# Reshaping a minibinder against SmrA

A phenylalanine in the target's first helix lay at the centre of the site, ringed by side chains from the second and third helices of a 67-residue minibinder. The target was the DNA endonuclease SmrA from Enterobacterales. All structures and binding effects described here were computed, and none was measured.

Target sequence: MNLDDKALFLDAMEDVQPLNEPLEFRREGLQQGVIGKLRSGKYPQQASLNLLRQPVETCRKMLFRFILEAQKEGLRNVLIIHGKGREAKSHANIVRSYVARWLTEFEDVQAYCSALPHHGGGGACYVALRKTVQAKQDNWERHAKRSR

Starting binder: PTLMEEFMEALRRAKPFEIETFIRFARMLASKKDLGSPEGQRKYMEDLMELMRLFVYSVRARLRREQ

A model of the two together, with the target as the first chain:
């Protein structure tokens, strides 16, 4: 193994995130067991979105459309594949940072966290969606700037 | 104790994310080798043994901090 691979492994083995913090977000009032199940991959992934090798502006449009459609279909759990690079300023890490921010802007996103390795690890995230469609429609109508 | 014995003990005490990290890197190392050739197989085994040593070290370091 080269020195970079050893350093990346040792960093990834740390419980405290020293590089590219794990994605995690939860809204106030989320049931205590939900985030634990999300982290452990216990929810079935009902749909996935692949953002790899896409420009940031395209990723935003794709994500907004995907979340809107997932809510219309009543989906509760989805996977977003955004990538992760070794360098903080890599395209994949930039997309990862934007996806984390954009997901918090959806009222209907209750939680997200980094995926397990078999679903992409730090390069993907699990997203838990709110059950209601009405709150999402009201949020879109109030924020005309979000009508991309 | 042998590397395998230490690795098996570390596996019993490892957290799920530690095991998942090991598997992810083992898979990455495999993707870098020509596993259809004896030389590629040998190089992969060398890298995998080194990864096992780093895993044992990391799990033990965590356990010492948690004592």

Binder Thr21, Phe25, Leu51, Leu54 and Phe55 surrounded that residue, target Phe9. Each round began from the best design so far and was compared with it; substitutions were carried forward only where stated.

## 1. p.Leu54His + p.Phe55Tyr

Due to p.Leu54His + p.Phe55Tyr, the predicted interaction was undermined. On binder helix 3, Leu54 had touched target Met1, Lys6, Phe9 and Leu10, while Phe55 had met target Phe9 and Met13. The variant could not be placed reliably. Burying polar groups in this greasy patch may have been costly, though neither substitution was isolated.

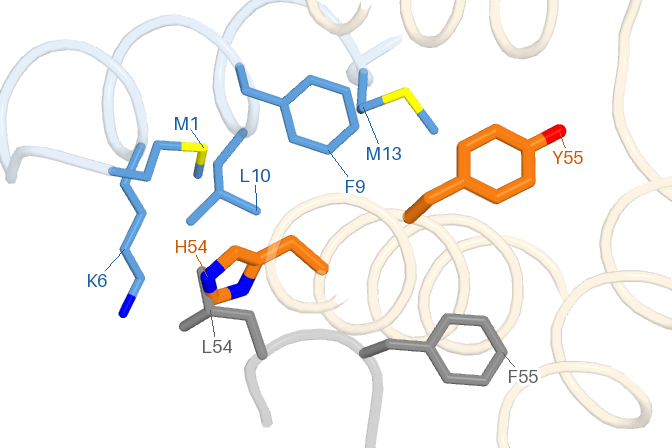
Binder p.Leu54His + p.Phe55Tyr, with old side chains gray, new ones orange, and target Met1, Lys6, Phe9, Leu10 and Met13 blue. The close-ups each come from a single predicted structure, whose polar contacts are dashed; a bond that most other predictions lack is treated as absent in the text.

## 2. p.Tyr57Phe

When p.Tyr57Phe was introduced, predicted binding stayed about the same. Binder Tyr57, on helix 3, had only grazed target Leu10. Without its hydroxyl, the ring settled against target Leu10, Glu57 and Arg60, but the added contact brought no clear benefit.

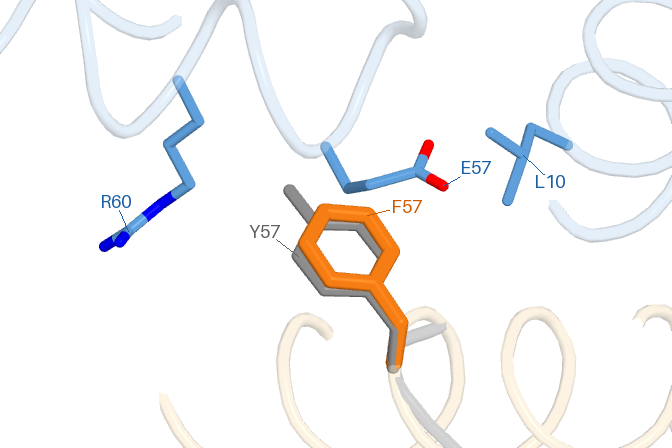
Binder p.Tyr57Phe near target Leu10, Glu57 and Arg60, with the old binder overlaid on the new pose.

## 3. p.Glu18Arg + p.Leu51Ile

The p.Glu18Arg + p.Leu51Ile variant was predicted to be less able to bind. Binder Glu18, on helix 2, had rested against target Met13, and binder Leu51 against target Met1 and Phe9. No dependable arrangement emerged. Either the charge reversal or isoleucine's branching near the backbone could have disturbed the fit.

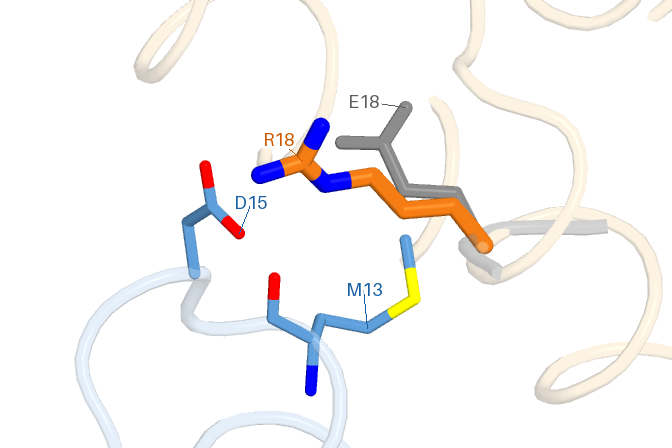
Binder p.Glu18Arg near target Met13 and Asp15, overlaid on the earlier pose.

## 4. p.Ser58Val

As for p.Ser58Val, the modelled binder ended up binding about as well as before. Valine, like serine at this helix 3 position, touched target Met13. Binder Met28 gained contact with target Asp5 while binder Leu54 lost target Leu10, perhaps an even trade.

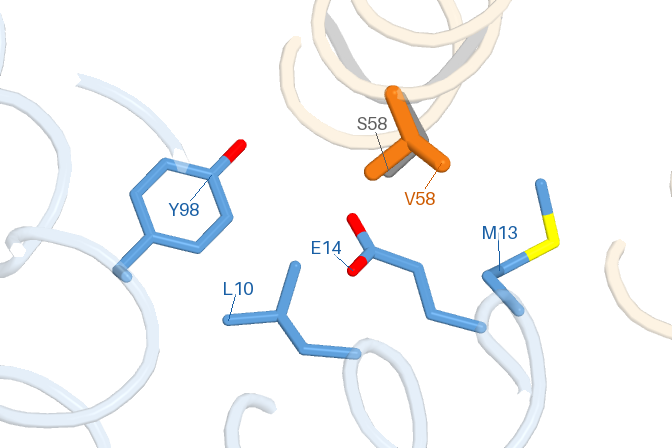
Binder p.Ser58Val near target Leu10, Met13, Glu14 and Tyr98, with the old binder overlaid on the new pose.

## 5. p.Glu20Met + p.Leu51Met

Due to p.Glu20Met + p.Leu51Met, the computed interaction was weakened. Binder Glu20, on helix 2, had no stable target partner, whereas Leu51 had sat against target Met1 and Phe9. The variant's placement was uncertain. Flexible methionine may have filled leucine's space poorly, although an effect of losing the glutamate could not be excluded.

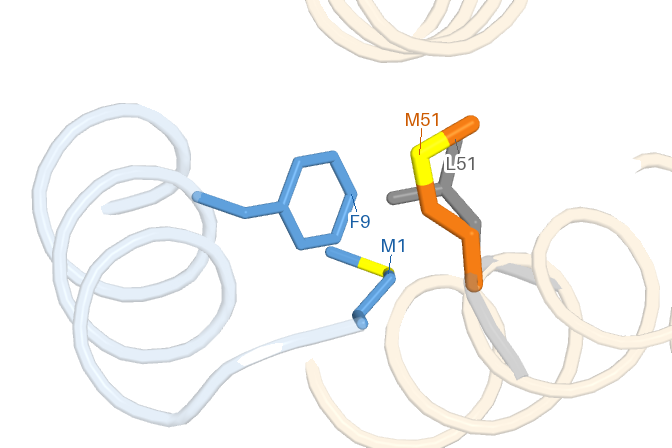
Binder p.Leu51Met near target Met1 and Phe9, overlaid on the earlier pose.

## 6. p.Lys15Arg + p.Phe17Arg

With p.Lys15Arg + p.Phe17Arg introduced, binding was expected to stay about the same. Binder loop position 15 lost its salt bridge to target Asp15. Position 17, on helix 2, exchanged packing against target Met13, Glu14 and Asp15 for a hydrogen bond to the target's Ala12 backbone, which may have offset the losses.

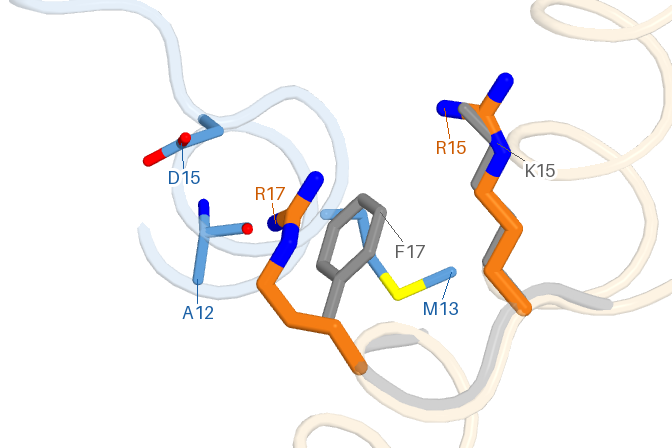
Binder p.Lys15Arg + p.Phe17Arg near target Ala12, Met13 and Asp15, with the old binder overlaid on the new pose.

## 7. p.Phe17Met + p.Glu18Asp + p.Phe25Thr + p.Leu54Val

The p.Phe17Met + p.Glu18Asp + p.Phe25Thr + p.Leu54Val variant was predicted to be far less able to bind. Binder Phe17 and Glu18 had covered target Met13, Phe25 had covered target Leu8, Phe9 and Ala12, and Leu54 had also met target Phe9. No convincing complex formed, plausibly because the smaller replacements removed too much packing.

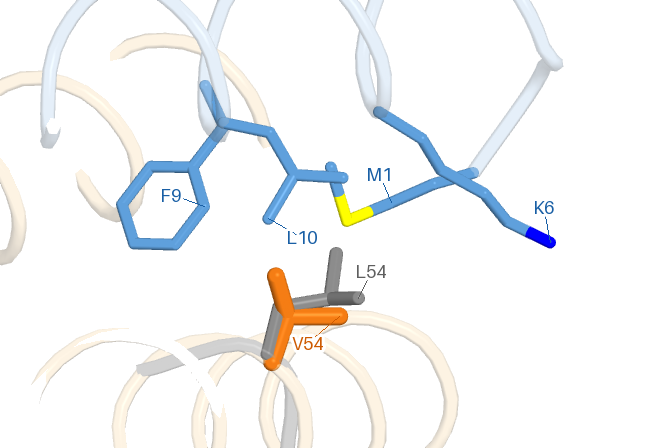
Binder p.Leu54Val near target Met1, Lys6, Phe9 and Leu10, overlaid on the earlier pose.

## 8. p.Met4Glu + p.Lys32Arg + p.Lys43Arg + p.Tyr57Phe

As for p.Met4Glu + p.Lys32Arg + p.Lys43Arg + p.Tyr57Phe, the binder ended up with better predicted binding, and all four were kept. Binder Phe57 now reached beyond target Leu10 to Val56, Glu57, Arg60, Tyr98 and Trp102, a partly aromatic surface suited to a nonpolar ring. Binder Arg65 gained target Asp15 and Arg101 as partners, Arg32 preserved the salt bridge to target Asp5, and positions 4 and 43 still made no lasting contact. Since p.Tyr57Phe alone had been neutral, the gain apparently required at least one companion substitution.

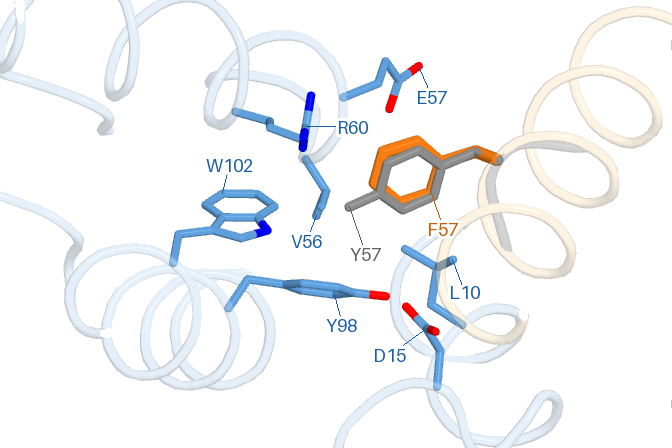
Binder p.Tyr57Phe near target Leu10, Val56, Arg60, Tyr98 and Trp102, with the old binder overlaid on the new pose.

## 9. p.Phe17Tyr + p.Phe25Asp + p.Leu54Lys + p.Arg65Ile

Due to p.Phe17Tyr + p.Phe25Asp + p.Leu54Lys + p.Arg65Ile, the predicted interaction was severely undermined. Charges replaced the hydrophobic binder residues 25 and 54 beside target Phe9, position 17 gained a hydroxyl, and Ile65 could not form Arg65's salt bridge to target Asp15. Any of these might explain why no reliable binding mode appeared.

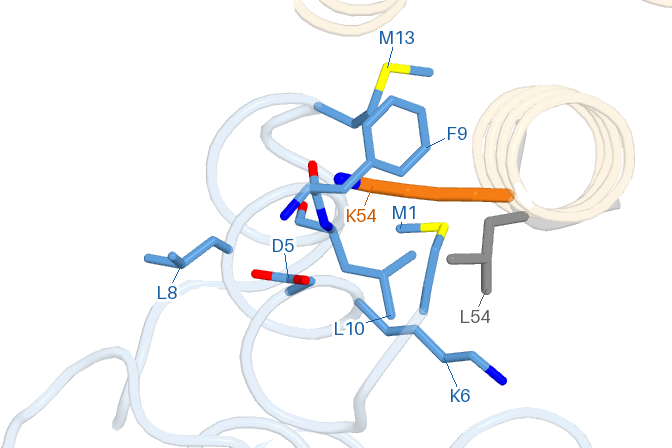
Binder p.Leu54Lys near target Lys6, Phe9 and Leu10, overlaid on the earlier pose.

## 10. p.Glu50Asp + p.Ser58Val

When p.Glu50Asp + p.Ser58Val was introduced, predicted binding improved greatly, and both were carried forward. On binder helix 3, the shorter Asp50 kept the hydrogen bond to the target's Met1 backbone and traded a salt bridge with target Lys6 for packing against both residues. Binder Val58 touched target Asp15 as well as Met13. A snugger fit was plausible, but valine alone had been neutral earlier, so neither substitution earned sole credit.

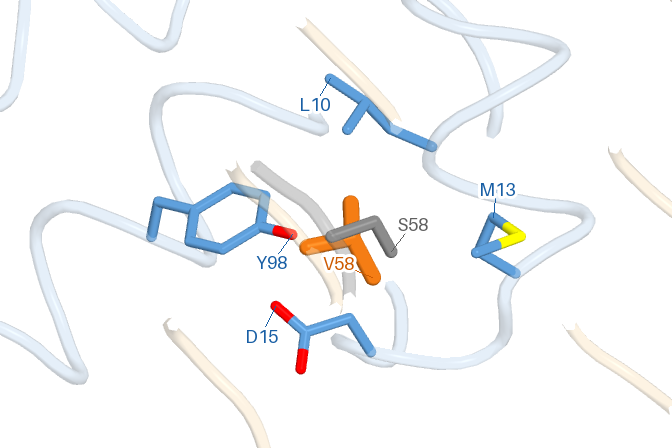
Binder p.Ser58Val near target Leu10, Met13, Asp15 and Tyr98.

## 11. p.Leu29Tyr + p.Phe57Leu

The p.Leu29Tyr + p.Phe57Leu variant was expected to be much less able to bind. Binder Leu29, on helix 2, had touched target Met1, and Phe57 had spanned the patch around target Tyr98 and Trp102. Without a trustworthy structure, crowding by tyrosine and loss of the flat ring both remained possible causes.

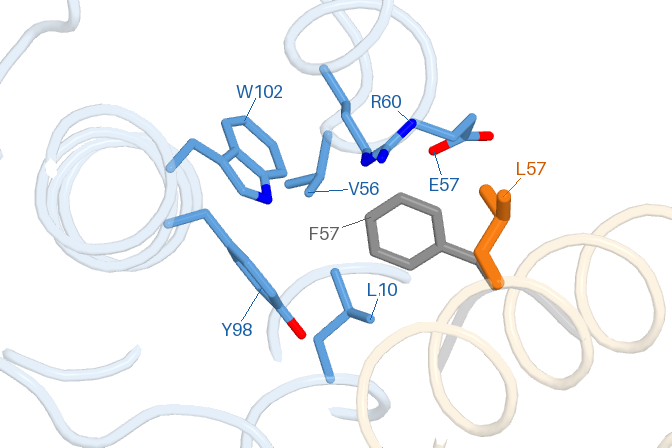
Binder p.Phe57Leu near target Val56, Arg60, Tyr98 and Trp102, overlaid on the earlier pose.

## 12. p.Ala61Glu

As for p.Ala61Glu, the modelled binder ended up binding far better and became the best design so far. Binder Ala61, on helix 3, had merely brushed target Asp15. Glutamate formed salt bridges with target Arg60 and Arg101, and both hydrogen-bonded to and lay against target Trp102. Binder Arg64 also paired with target Glu105. These attractions apparently outweighed the new like-charge approaches, including that of Glu61 to target Asp15.

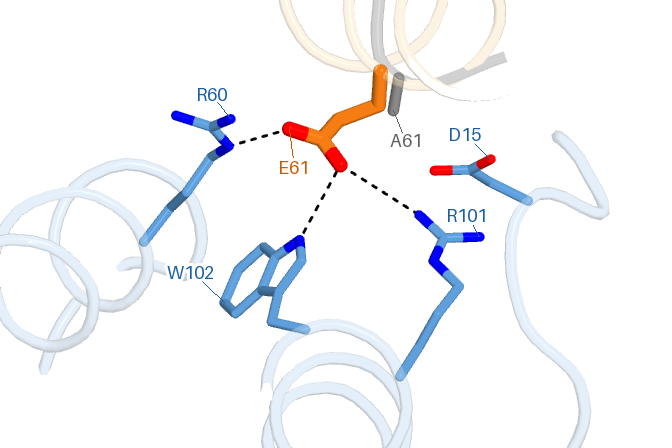
Binder p.Ala61Glu near target Asp15, Arg60, Arg101 and Trp102.

## 13. p.Phe17Tyr

Due to p.Phe17Tyr, the computed interaction was undermined. Binder Phe17 had lain against target Met13 and Glu14; tyrosine instead met target Ala12 and Met13, hydrogen-bonding to the Ala12 backbone. Binder Val58 lost target Asp15, and Glu61 lost its salt bridge to target Arg101, suggesting that accommodating the hydroxyl had a cost elsewhere.

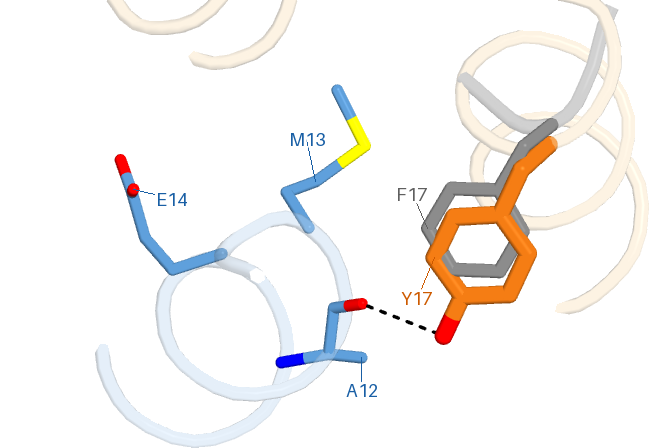
Binder p.Phe17Tyr near target Ala12, Met13 and Glu14.

## 14. p.Leu54Tyr

Once p.Leu54Tyr was introduced, predicted binding weakened. Tyrosine kept leucine's contacts with target Lys6, Phe9 and Leu10, and binder Asp50 even gained a salt bridge to target Lys6. The contacts did not explain the decline.

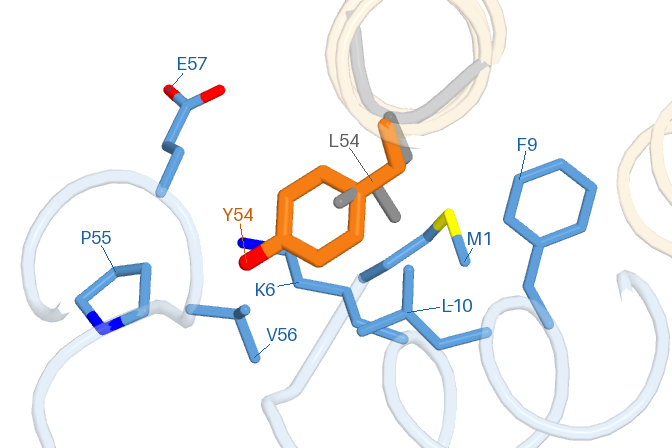
Binder p.Leu54Tyr near target Lys6, Phe9, Leu10 and Val56.

## 15. p.Phe17Arg + p.Asp50Glu + p.Phe57Glu + p.Val58Glu

The p.Phe17Arg + p.Asp50Glu + p.Phe57Glu + p.Val58Glu variant was predicted to be far less able to bind. It found no well-defined position. Besides altering binder residue 17 and reverting residue 50, it put carboxylates where Phe57 had met target Tyr98 and Glu57, and where Val58 had met target Met13 and Asp15. Lost packing and charge repulsion were likely contributors.

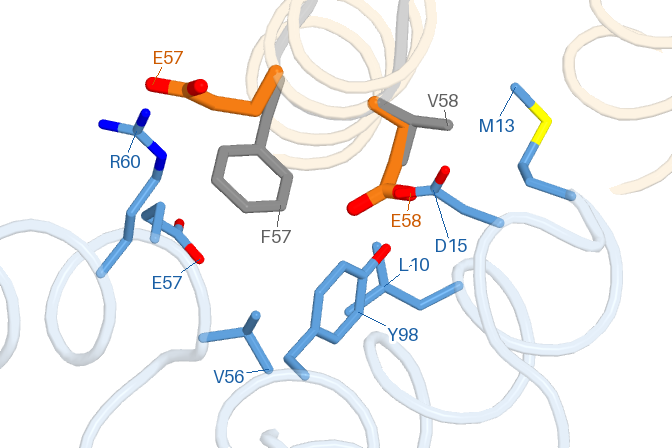
Binder p.Phe57Glu + p.Val58Glu near target Met13, Asp15, Glu57 and Tyr98, overlaid on the earlier pose.

## 16. p.Glu61Tyr

As for p.Glu61Tyr, the binder ended up with far worse predicted binding. Tyrosine touched target Tyr98, Arg101 and Trp102 and hydrogen-bonded to target Glu105. However, the salt bridges to target Arg60 and Arg101 vanished, as did the one between binder Arg64 and target Glu105. Charge pairing seemed to matter more here than aromatic packing.

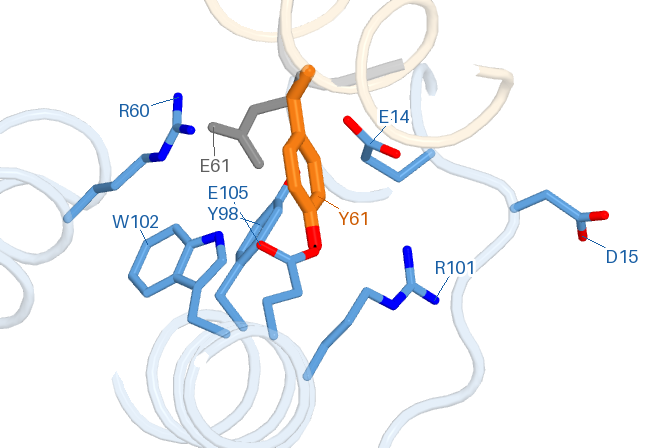
Binder p.Glu61Tyr near target Arg60, Tyr98, Arg101, Trp102 and Glu105.

## 17. p.Phe17Arg + p.Arg32Lys + p.Asp50Glu + p.Phe57Glu

Due to p.Phe17Arg + p.Arg32Lys + p.Asp50Glu + p.Phe57Glu, the modelled interaction was badly undermined. No credible complex emerged, although binder Val58 was retained this time. Positions 32 and 50 reverted, and charges replaced the rings that had met target Met13 and Trp102. Since Arg17 had been tolerated in round 6, binder Glu57 was a likelier cause, though it was never isolated.

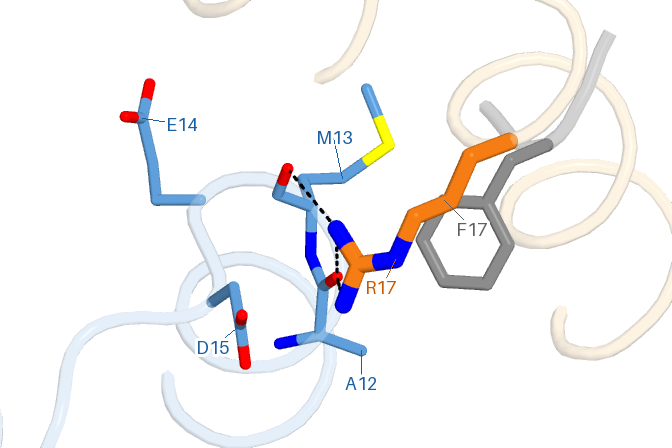
Binder p.Phe17Arg near target Ala12, Met13, Glu14 and Asp15.

## 18. p.Phe25Tyr + p.Leu51Met + p.Leu54Ile + p.Glu61Arg

When p.Phe25Tyr + p.Leu51Met + p.Leu54Ile + p.Glu61Arg was introduced, predicted binding weakened sharply. The first three substitutions reshaped side chains that had enclosed target Phe9, and the last reversed the charge facing target Arg60 and Arg101. The complex was too uncertain to interpret, but repulsion and poorer packing were both plausible.

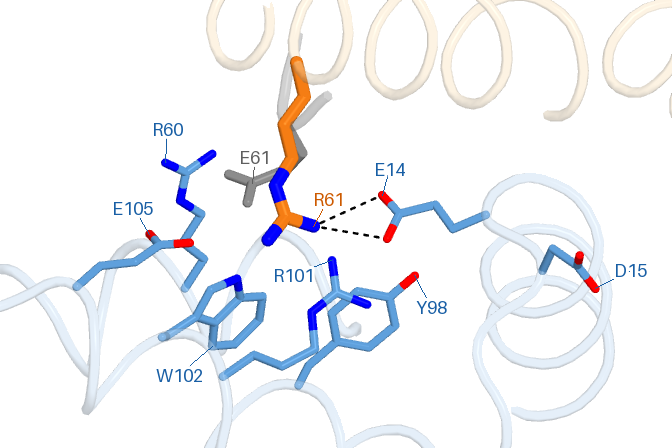
Binder p.Glu61Arg near target Arg60, Arg101, Trp102 and Glu105.

## The best design

The overall best came from round 12 and carried p.Met4Glu + p.Lys32Arg + p.Lys43Arg + p.Glu50Asp + p.Tyr57Phe + p.Ser58Val + p.Ala61Glu. It was predicted to bind far better than the start, with a confidently modelled interface.

Final binder: PTLEEEFMEALRRAKPFEIETFIRFARMLASRKDLGSPEGQRRYMEDLMDLMRLFVFVVRERLRREQ

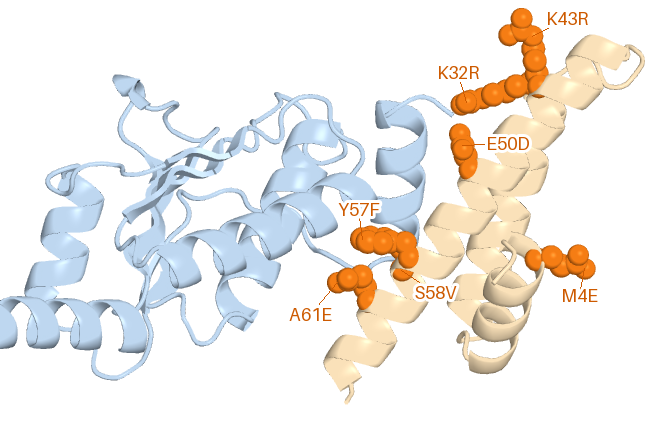
The whole final complex, with the target pale blue, the binder pale orange and side chains that differ from the start as orange spheres.

## What this target wants from a binder

The predictions favored a largely hydrophobic cover over target Met1, Phe9 and Met13, supplied by binder Phe17, Thr21, Phe25, Leu29, Leu51, Leu54, Phe55 and Val58. Along its edge, binder Asp47 and Asp50 hydrogen-bonded to the target's Met1 backbone, and Arg32 paired with target Asp5.

They also favored reaching the neighbouring patch, with binder Phe57 against target Tyr98 and Trp102 and, most clearly, Glu61 facing target Arg60 and Arg101. Binder Arg64 and Arg65 added salt bridges to target Glu105 and Asp15, respectively.

The predictions argued against tyrosine at binder positions 17, 54 and 61, each tested alone, even where it added a hydrogen bond. Less directly, the combined substitutions argued against smaller or charged side chains around target Phe9, replacing binder Leu51, acids at binder positions 57 and 58, and a positive charge at 61.